Researcher: The target is an integron protein from Bermanella marisrubri, possibly a single domain of it.

Target sequence: MFRESKLKHYLFLGLLVIAANKVCAESVPVMVGGYEELDACSTLAAITERMPLFSAPNASTKVVVTMEKGTYFVICDSAIGGWSGIVFGDDLSSCGLTSPIATRKPYGGECHSGWIKSEKIEIIAG

Starting minibinder: GVREMVEIILGFNSQDLFILFMHVRAAKRRFRRQNKEKTEKTKRIERLFDEILAMLREFMAMMKIKKPSKEEIKELAGKMEELMELLAQ

This is the structural model for those sequences.
């Protein structure tokens, strides 16, 4: 038989779980590797206008960083709805993507990673 | 020519090397899509692509320590000129 004090305890814990889920539900890792010839990422591109980089393939998620016009990046992943998973940094050669990656895995290097949905991408190589 | 290419590459930083690396890799993928027949010529071209890509990876890995020597850049430029000549045939 439930006591009234246990019911209040469960309601309080439920509110904490909802809040924690809200914080944890906003990130999807960009996957790298597993491409033809074991490449890390497929395509070099540049942004043609200032664009936010999102933590998941959804414009309602956290902005990881804002990308400036002319920033070079590599495209490594994709998601439904025209989303590209990308990696960029001040020096792309330092992002850990110059060597083959045999098995597809989350990006874990030192560069920025995240998601953009943009018609303002210029494909440079790929 | 080779001399002009050497002078250009001498001015590259590691980001420039990465951009060149991505262009060469994309060109190899296009070549393989368009040339699926394994002839002696296509095998030679694919080996040359791989040699150039390996050199570029090594240059990028070493840029934090030292810049490639002029001799190393001449070798890269020579391989790139040979590749372009073979692709133009």
């Amino acid at each position: 038989m439930f006591r009234e004090s246990k019911l209040k305890h469960y309601l309080f814990l439920g509110l904490l779980v909802i809040a924690a889920n809200k914080v944890c539900a906003e990130s999807v890792p960009v996957m790298v590797g597993g491409y033809e010839e074991l490449d890390a990422c497929s395509t070099l591109a540049a942004i043609t206008e200032r664009m936010p980089l999102f933590s998941a393939p959804n414009a309602s998620t956290k902005v990881v960083v804002t990308m400036e016009k002319g920033t070079y990046f590599v495209i490594c992943d994709s998601a439904i709805g025209g989303w590209s998973g990308i990696v960029f940094g001040d020096d792309l050669s330092s992002c850990g993507l110059t060597s083959p990656i045999a098995t597809r895995k989350p990006y874990g290097g030192e560069c920025h990673s995240g998601w953009i949905k943009s018609e303002k991408i210029e494909i440079i190589a790929g | 020519g080779v001399r002009e290419m050497v002078e250009i590459i001498l001015g590259f930083n590691s980001q420039d090397l990465f951009i060149l690396f991505m262009h060469v890799r994309a060109a190899k993928r296009r070549f393989r899509r368009q040339n699926k027949e394994k002839t002696e010529k296509t095998k030679r071209i694919e080996r040359l692509f791989d040699e150039i890509l390996a050199m570029l990876r090594e240059f990028m890995a070493m840029m934090k320590i030292k810049k490639p020597s002029k001799e190393e850049i001449k070798e890269l430029a020579g391989k790139m000129e040979e590749l372009m000549e073979l692709l133009a045939q």

Modeller: Every structure and every effect on binding here is a computational judgement drawn from a predicted interface, not a measurement.

Researcher: What does F18→L do, in the binder's second helix?

Modeller: Predicted affinity falls sharply. In the parent, F18 lies against the target's V74, L92, S93 and T98, whereas the leucine variant cannot be placed reliably on the target. Leucine is still hydrophobic, so the patch probably needs the size and flat face of a ring.

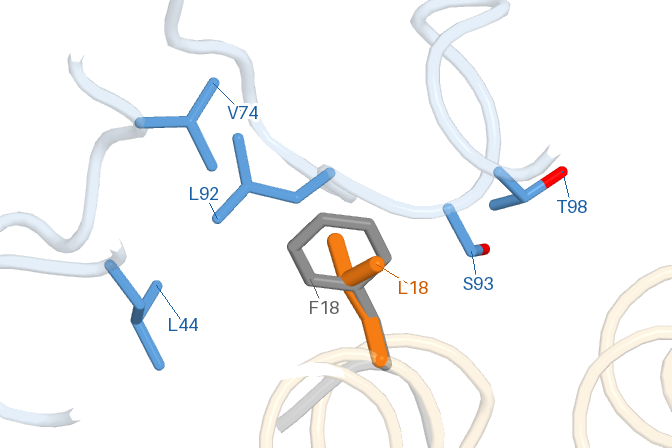
F18→L laid onto the parent's pose near target V74, L92, S93 and T98, with the old side chain gray, the new one orange and target residues blue. The close-ups each come from a single predicted structure, whose polar contacts are dashed; a bond that most other predictions lack is treated as absent in the text.

Researcher: And A26→L, further along that helix?

Modeller: It is predicted to bind more weakly. The alanine rests on target A125, and leucine reaches G126 as well. The extra contact brings no benefit, which suggests there is little room for bulk beside the end of the target chain.

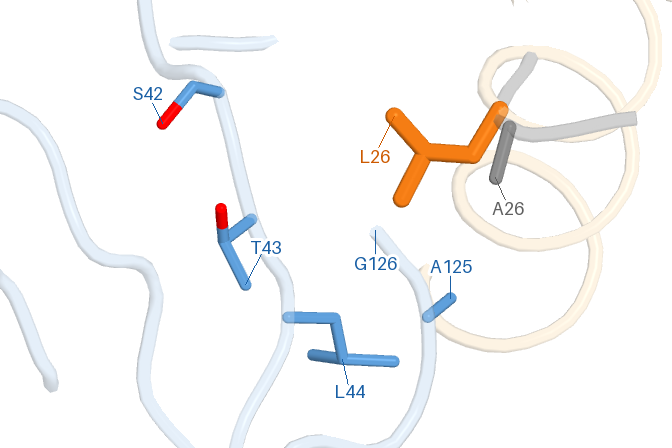
A26→L, with target L44, A125 and G126.

Researcher: How does R57→W fare, in the third helix?

Modeller: It is a far poorer predicted binder. R57 donates a hydrogen bond to the backbone of target T98, in a loop, and with tryptophan no dependable binding pose emerges. A rigid double ring may be unable to follow the path that arginine's flexible chain takes to the loop.

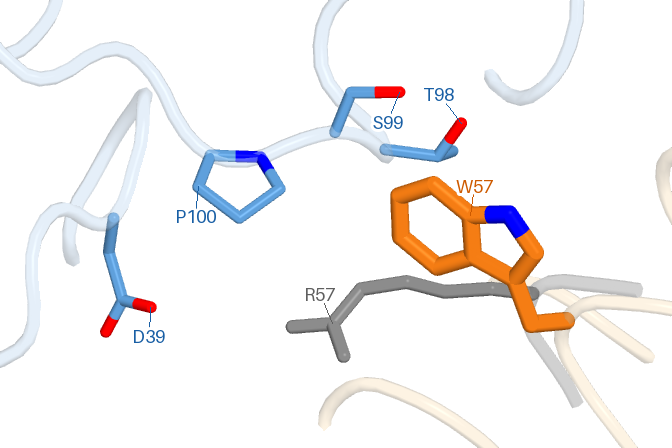
R57→W, with target T98, S99 and P100.

Researcher: What about F21→L, in the second helix?

Modeller: That variant is predicted to bind more tightly and becomes the parent. The phenylalanine only grazes target T98, while leucine settles against it. Binder M22 gains contact with target V74, binder Q15 shifts its packing from target L92 to D91, and binder R25 trades a hydrogen bond to the backbone of target C41 for one to L97. Leucine's shape seems to seat the helix better against the loop carrying T98.

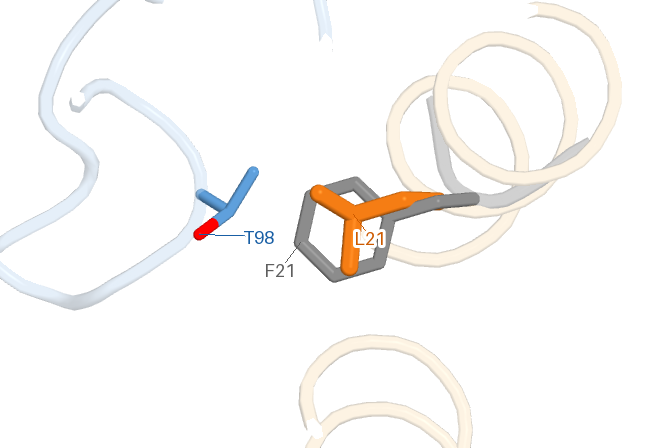
F21→L, with target T98.

Researcher: What happens with R25→F, one turn along?

Modeller: It is predicted to impair binding severely. R25 packs against target D39 and T98, forms a salt bridge with D39, and hydrogen-bonds to the backbone of L97 and T98. Phenylalanine keeps only the packing on D39. The binder shifts, and its S14 loses hydrogen bonds to target D91 and S93. Arginine's charged tip appears to tie these target loops to the helix, which a nonpolar ring cannot do.

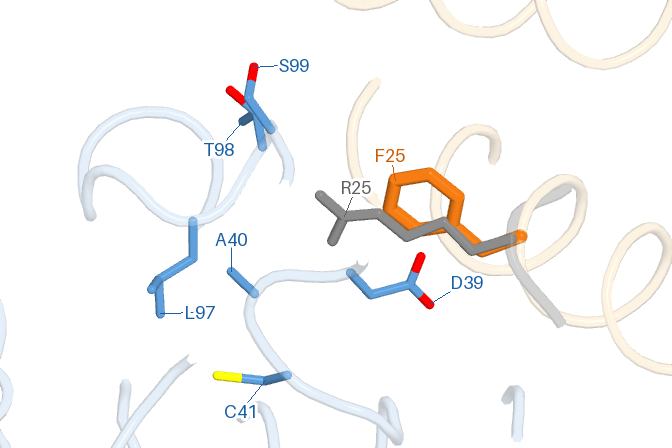
R25→F, with target D39, L97 and T98.

Researcher: And M22→R, on the same helix?

Modeller: This ranks far lower in the predictions. M22 lies across the target's strand residues T43, L44 and V74, and the arginine variant has no convincing pose. The likely cost is pushing a charge onto a largely nonpolar surface that suits methionine's flexible, greasy chain.

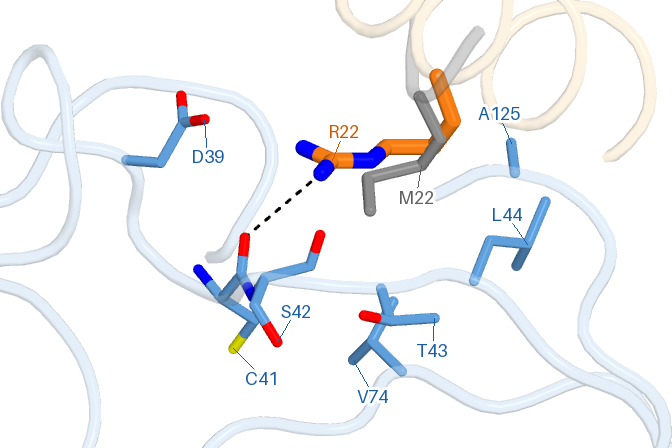
M22→R, with target T43, L44 and V74.

Researcher: How does A26→K compare with the parent?

Modeller: Predicted affinity drops steeply. Like leucine, lysine extends the alanine's contact with target A125 to G126, but it forms no salt bridge. Both larger side chains lose ground, so crowding is a plausible cause, perhaps compounded here by an unpaired charge.

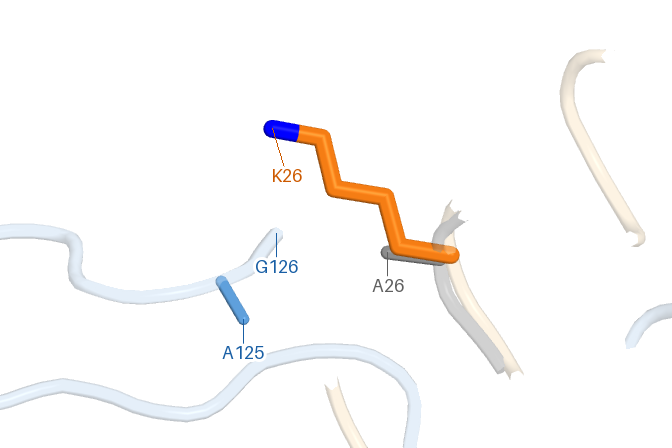
A26→K, with target A125 and G126.

Researcher: What does H23→N do, also in the second helix?

Modeller: It gives a poorer predicted binder. The histidine covers the target's strand residues I124 and A125, while asparagine touches only A125. An amide can mimic some of histidine's hydrogen bonding, but what seems to matter here is a ring broad enough to reach the isoleucine.

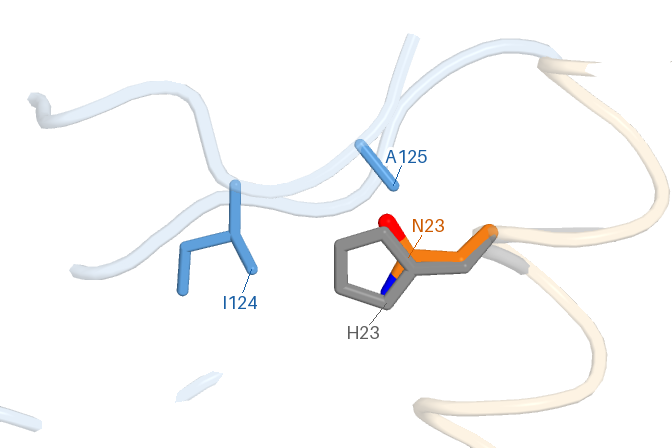
H23→N, with target I124 and A125.

Researcher: And S14→L, near the start of that helix?

Modeller: The variant is predicted to bind more weakly. The serine hydrogen-bonds to target D91 and S93, which leucine merely brushes. Binder Q15 also loses its hydrogen bond to the backbone of target L92, and binder H23 slips off target I124. New contacts, including a salt bridge from binder K64 to target D91, do not compensate. This polar spot apparently prefers a small hydrogen-bonding partner.

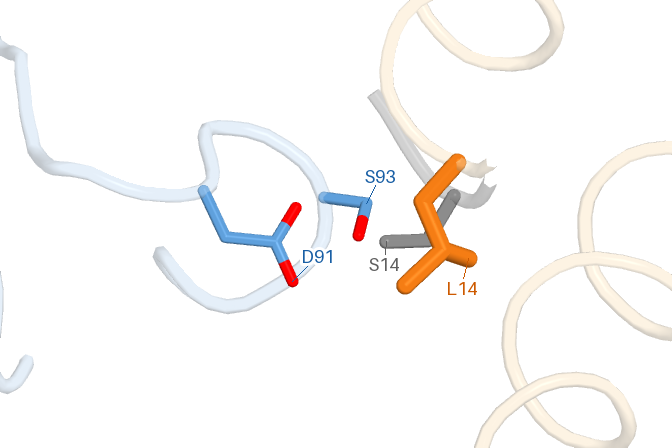
S14→L, with target D91 and S93.

Researcher: What is the effect of L21→N?

Modeller: Predicted affinity falls. Leucine's packing on target T98 disappears, since asparagine makes no lasting contact with the target, and binder Q15 comes away from target D91. Asparagine is branched much like leucine but is polar, so a nonpolar surface probably matters against the threonine.

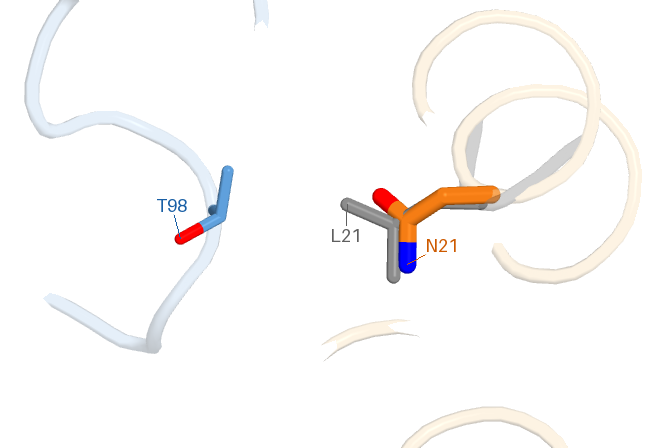
L21→N, with target T98.

Researcher: How about M60→Q, in the third helix?

Modeller: It is predicted to bind far more weakly. M60 sits against target S93 and T98, which binder F18 also touches, and with glutamine the complex cannot be modelled with confidence. The side chains are similar in length, so I infer that methionine's hydrophobic character is what this shared patch needs.

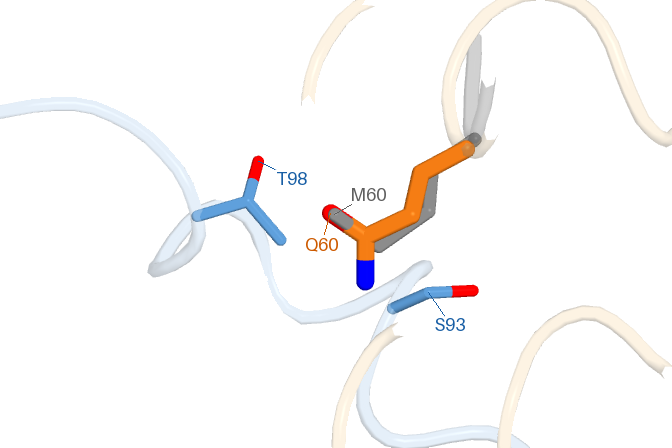
M60→Q, with target S93 and T98.

Researcher: What does F18→Y give?

Modeller: It ranks lower than the parent as a predicted binder. Tyrosine keeps phenylalanine's contacts with target V74, L92, S93 and T98. Elsewhere, binder M22 leaves target V74, binder R25 loses its hydrogen bond to the backbone of target T98, and binder R29 stops packing on target S42. The ring seems to preserve the pose, as leucine does not, while the added hydroxyl may nudge its neighbours out of place.

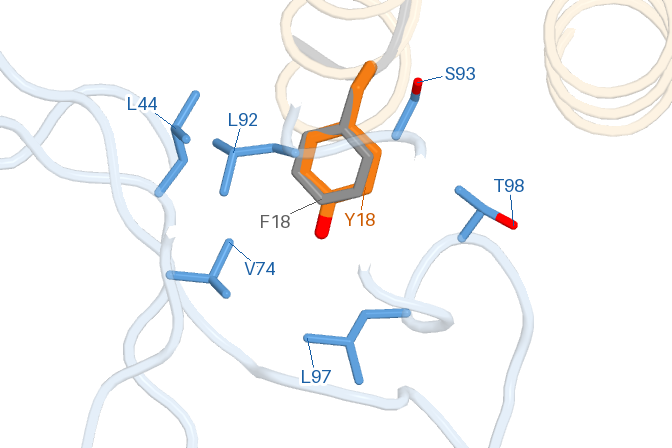
F18→Y, with target V74, L92, S93 and T98.

Researcher: And H23→T?

Modeller: That change is predicted to impair binding heavily. Where histidine packs against target I124 and A125, threonine hardly reaches A125. Binder R25 also loses its hydrogen bond to the backbone of target L97, and binder R29 its packing on target S42. Histidine, asparagine and threonine rank in order of decreasing reach, which fits a need to span this strand.

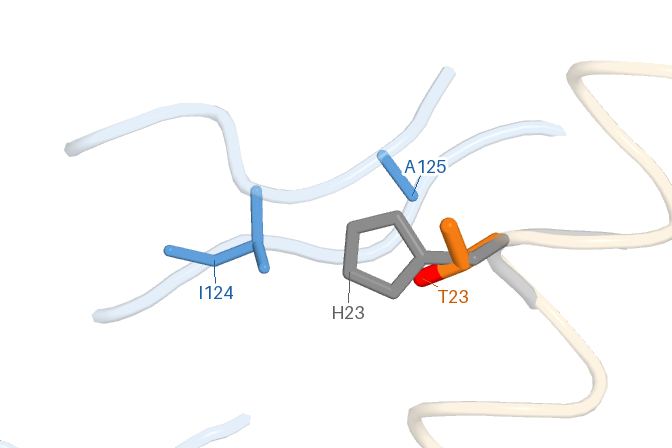
H23→T, with target I124 and A125.

Researcher: What about R47→E, in the third helix?

Modeller: Predicted affinity rises, and this variant becomes the parent, keeping L21. Neither arginine nor glutamate makes a persistent contact with the target, and the only gain is binder R29 packing on target Y35. The contacts do not really explain the result. Reversing the charge might alter the binder's own helix packing, but that is speculation.

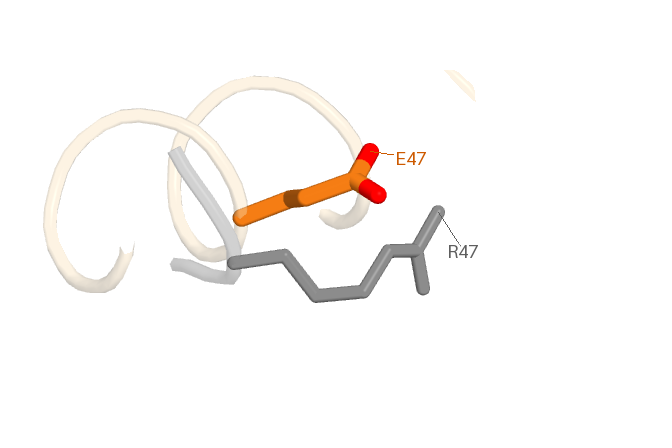
R47→E, with no target residue close enough to be drawn.

Researcher: How does L21→V fare on that parent?

Modeller: It is a much poorer predicted binder. Valine gives up leucine's contact with target T98. Although binder A26 picks up target A125, binder S14 loses its hydrogen bonds to target D91 and S93, and binder R25 its bond to the backbone of target L97. Being nonpolar is evidently not enough. Valine is shorter and less comfortable in a helix, and leucine seems to offer a fit that phenylalanine, asparagine and valine all miss.

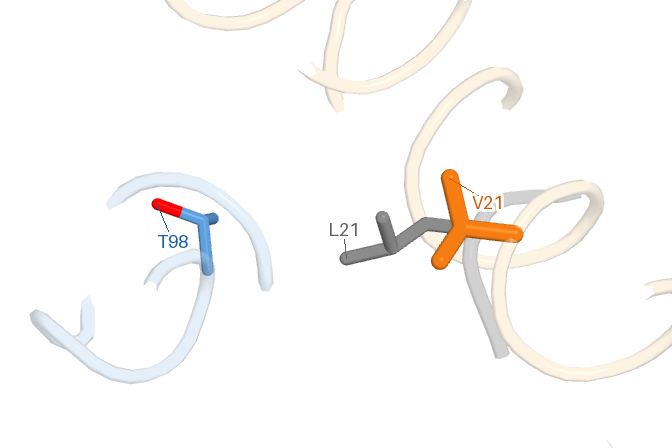
L21→V, with target T98.

Researcher: What happens with R25→V?

Modeller: The prediction is for much weaker binding. Valine packs against target L38 and D39, but lacks arginine's salt bridge to D39 and its hydrogen bonds to the backbone of L97 and T98. Binder K28, R29 and R57 all gain contact with target L38, while K28 loses its salt bridge to target E37 and R29 leaves target Y35 and E36. Since large and small nonpolar replacements both suffer, arginine's charge and hydrogen bonding are probably what count.

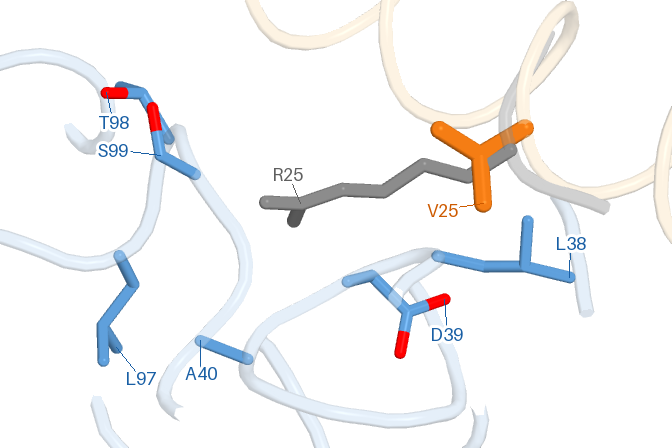
R25→V, with target L38, D39, L97 and T98.

Researcher: And R57→F?

Modeller: Predicted affinity falls a long way. In this parent, R57 lies along target T98, S99 and P100, and the phenylalanine variant finds no reliable pose. Aromatic rings often pack well on proline, yet neither this one nor tryptophan replaces arginine. The loop seems to suit a long, flexible chain with a polar end.

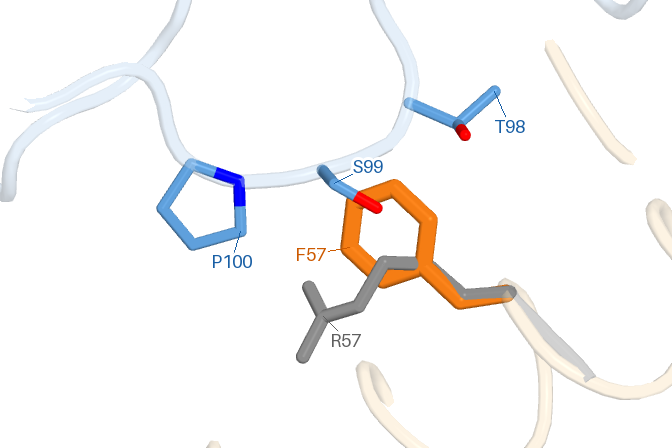
R57→F laid onto the parent's pose, with target T98, S99 and P100.

Researcher: Which design comes out best overall?

Modeller: The one carrying F21→L and R47→E. It ranks far higher than the starting design in predicted binding, and its interface is modelled with confidence.

Final sequence: GVREMVEIILGFNSQDLFILLMHVRAAKRRFRRQNKEKTEKTKRIEELFDEILAMLREFMAMMKIKKPSKEEIKELAGKMEELMELLAQ

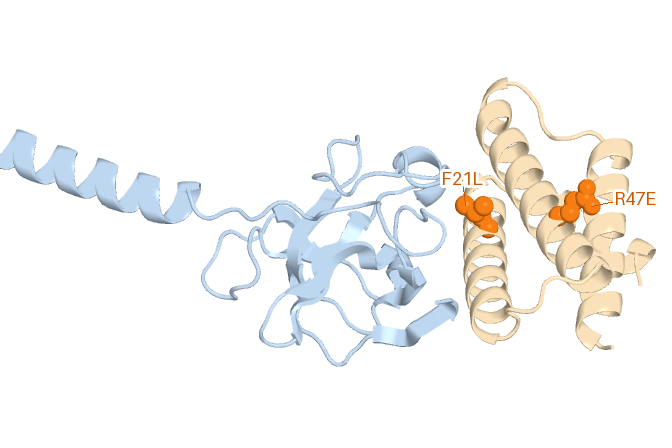
The whole final complex, with the target pale blue, the binder pale orange and the side chains changed by F21→L and R47→E as orange spheres.

Researcher: What does this target want from a binder?

Modeller: The predictions favor a closely fitted nonpolar centre, supplied mainly by the binder's second helix. That means phenylalanine at 18 against target V74 and L92, methionine at 22 over target T43, L44 and V74, and leucine at 21 and methionine at 60 against target T98. Binder H23 spans target I124 and A125, and position 26 does best kept small.

Around that centre, they favor serine at 14 for target D91 and S93, arginine at 25 linking target D39 to the backbone of L97 and T98, and arginine at 57 along target T98 to P100. Binder K28, R29, R32 and R33 form salt bridges with the target's acidic loop at E36, E37 and D39, though no variant tests them. Glutamate is preferred to arginine at binder position 47, for unclear reasons.

The changes to avoid, on these predictions, are polar or charged groups in the nonpolar centre, bulk at 26, shorter side chains at 18, 21 or 23, nonpolar replacements at 14 or 25, and aromatic rings at 21 or 57.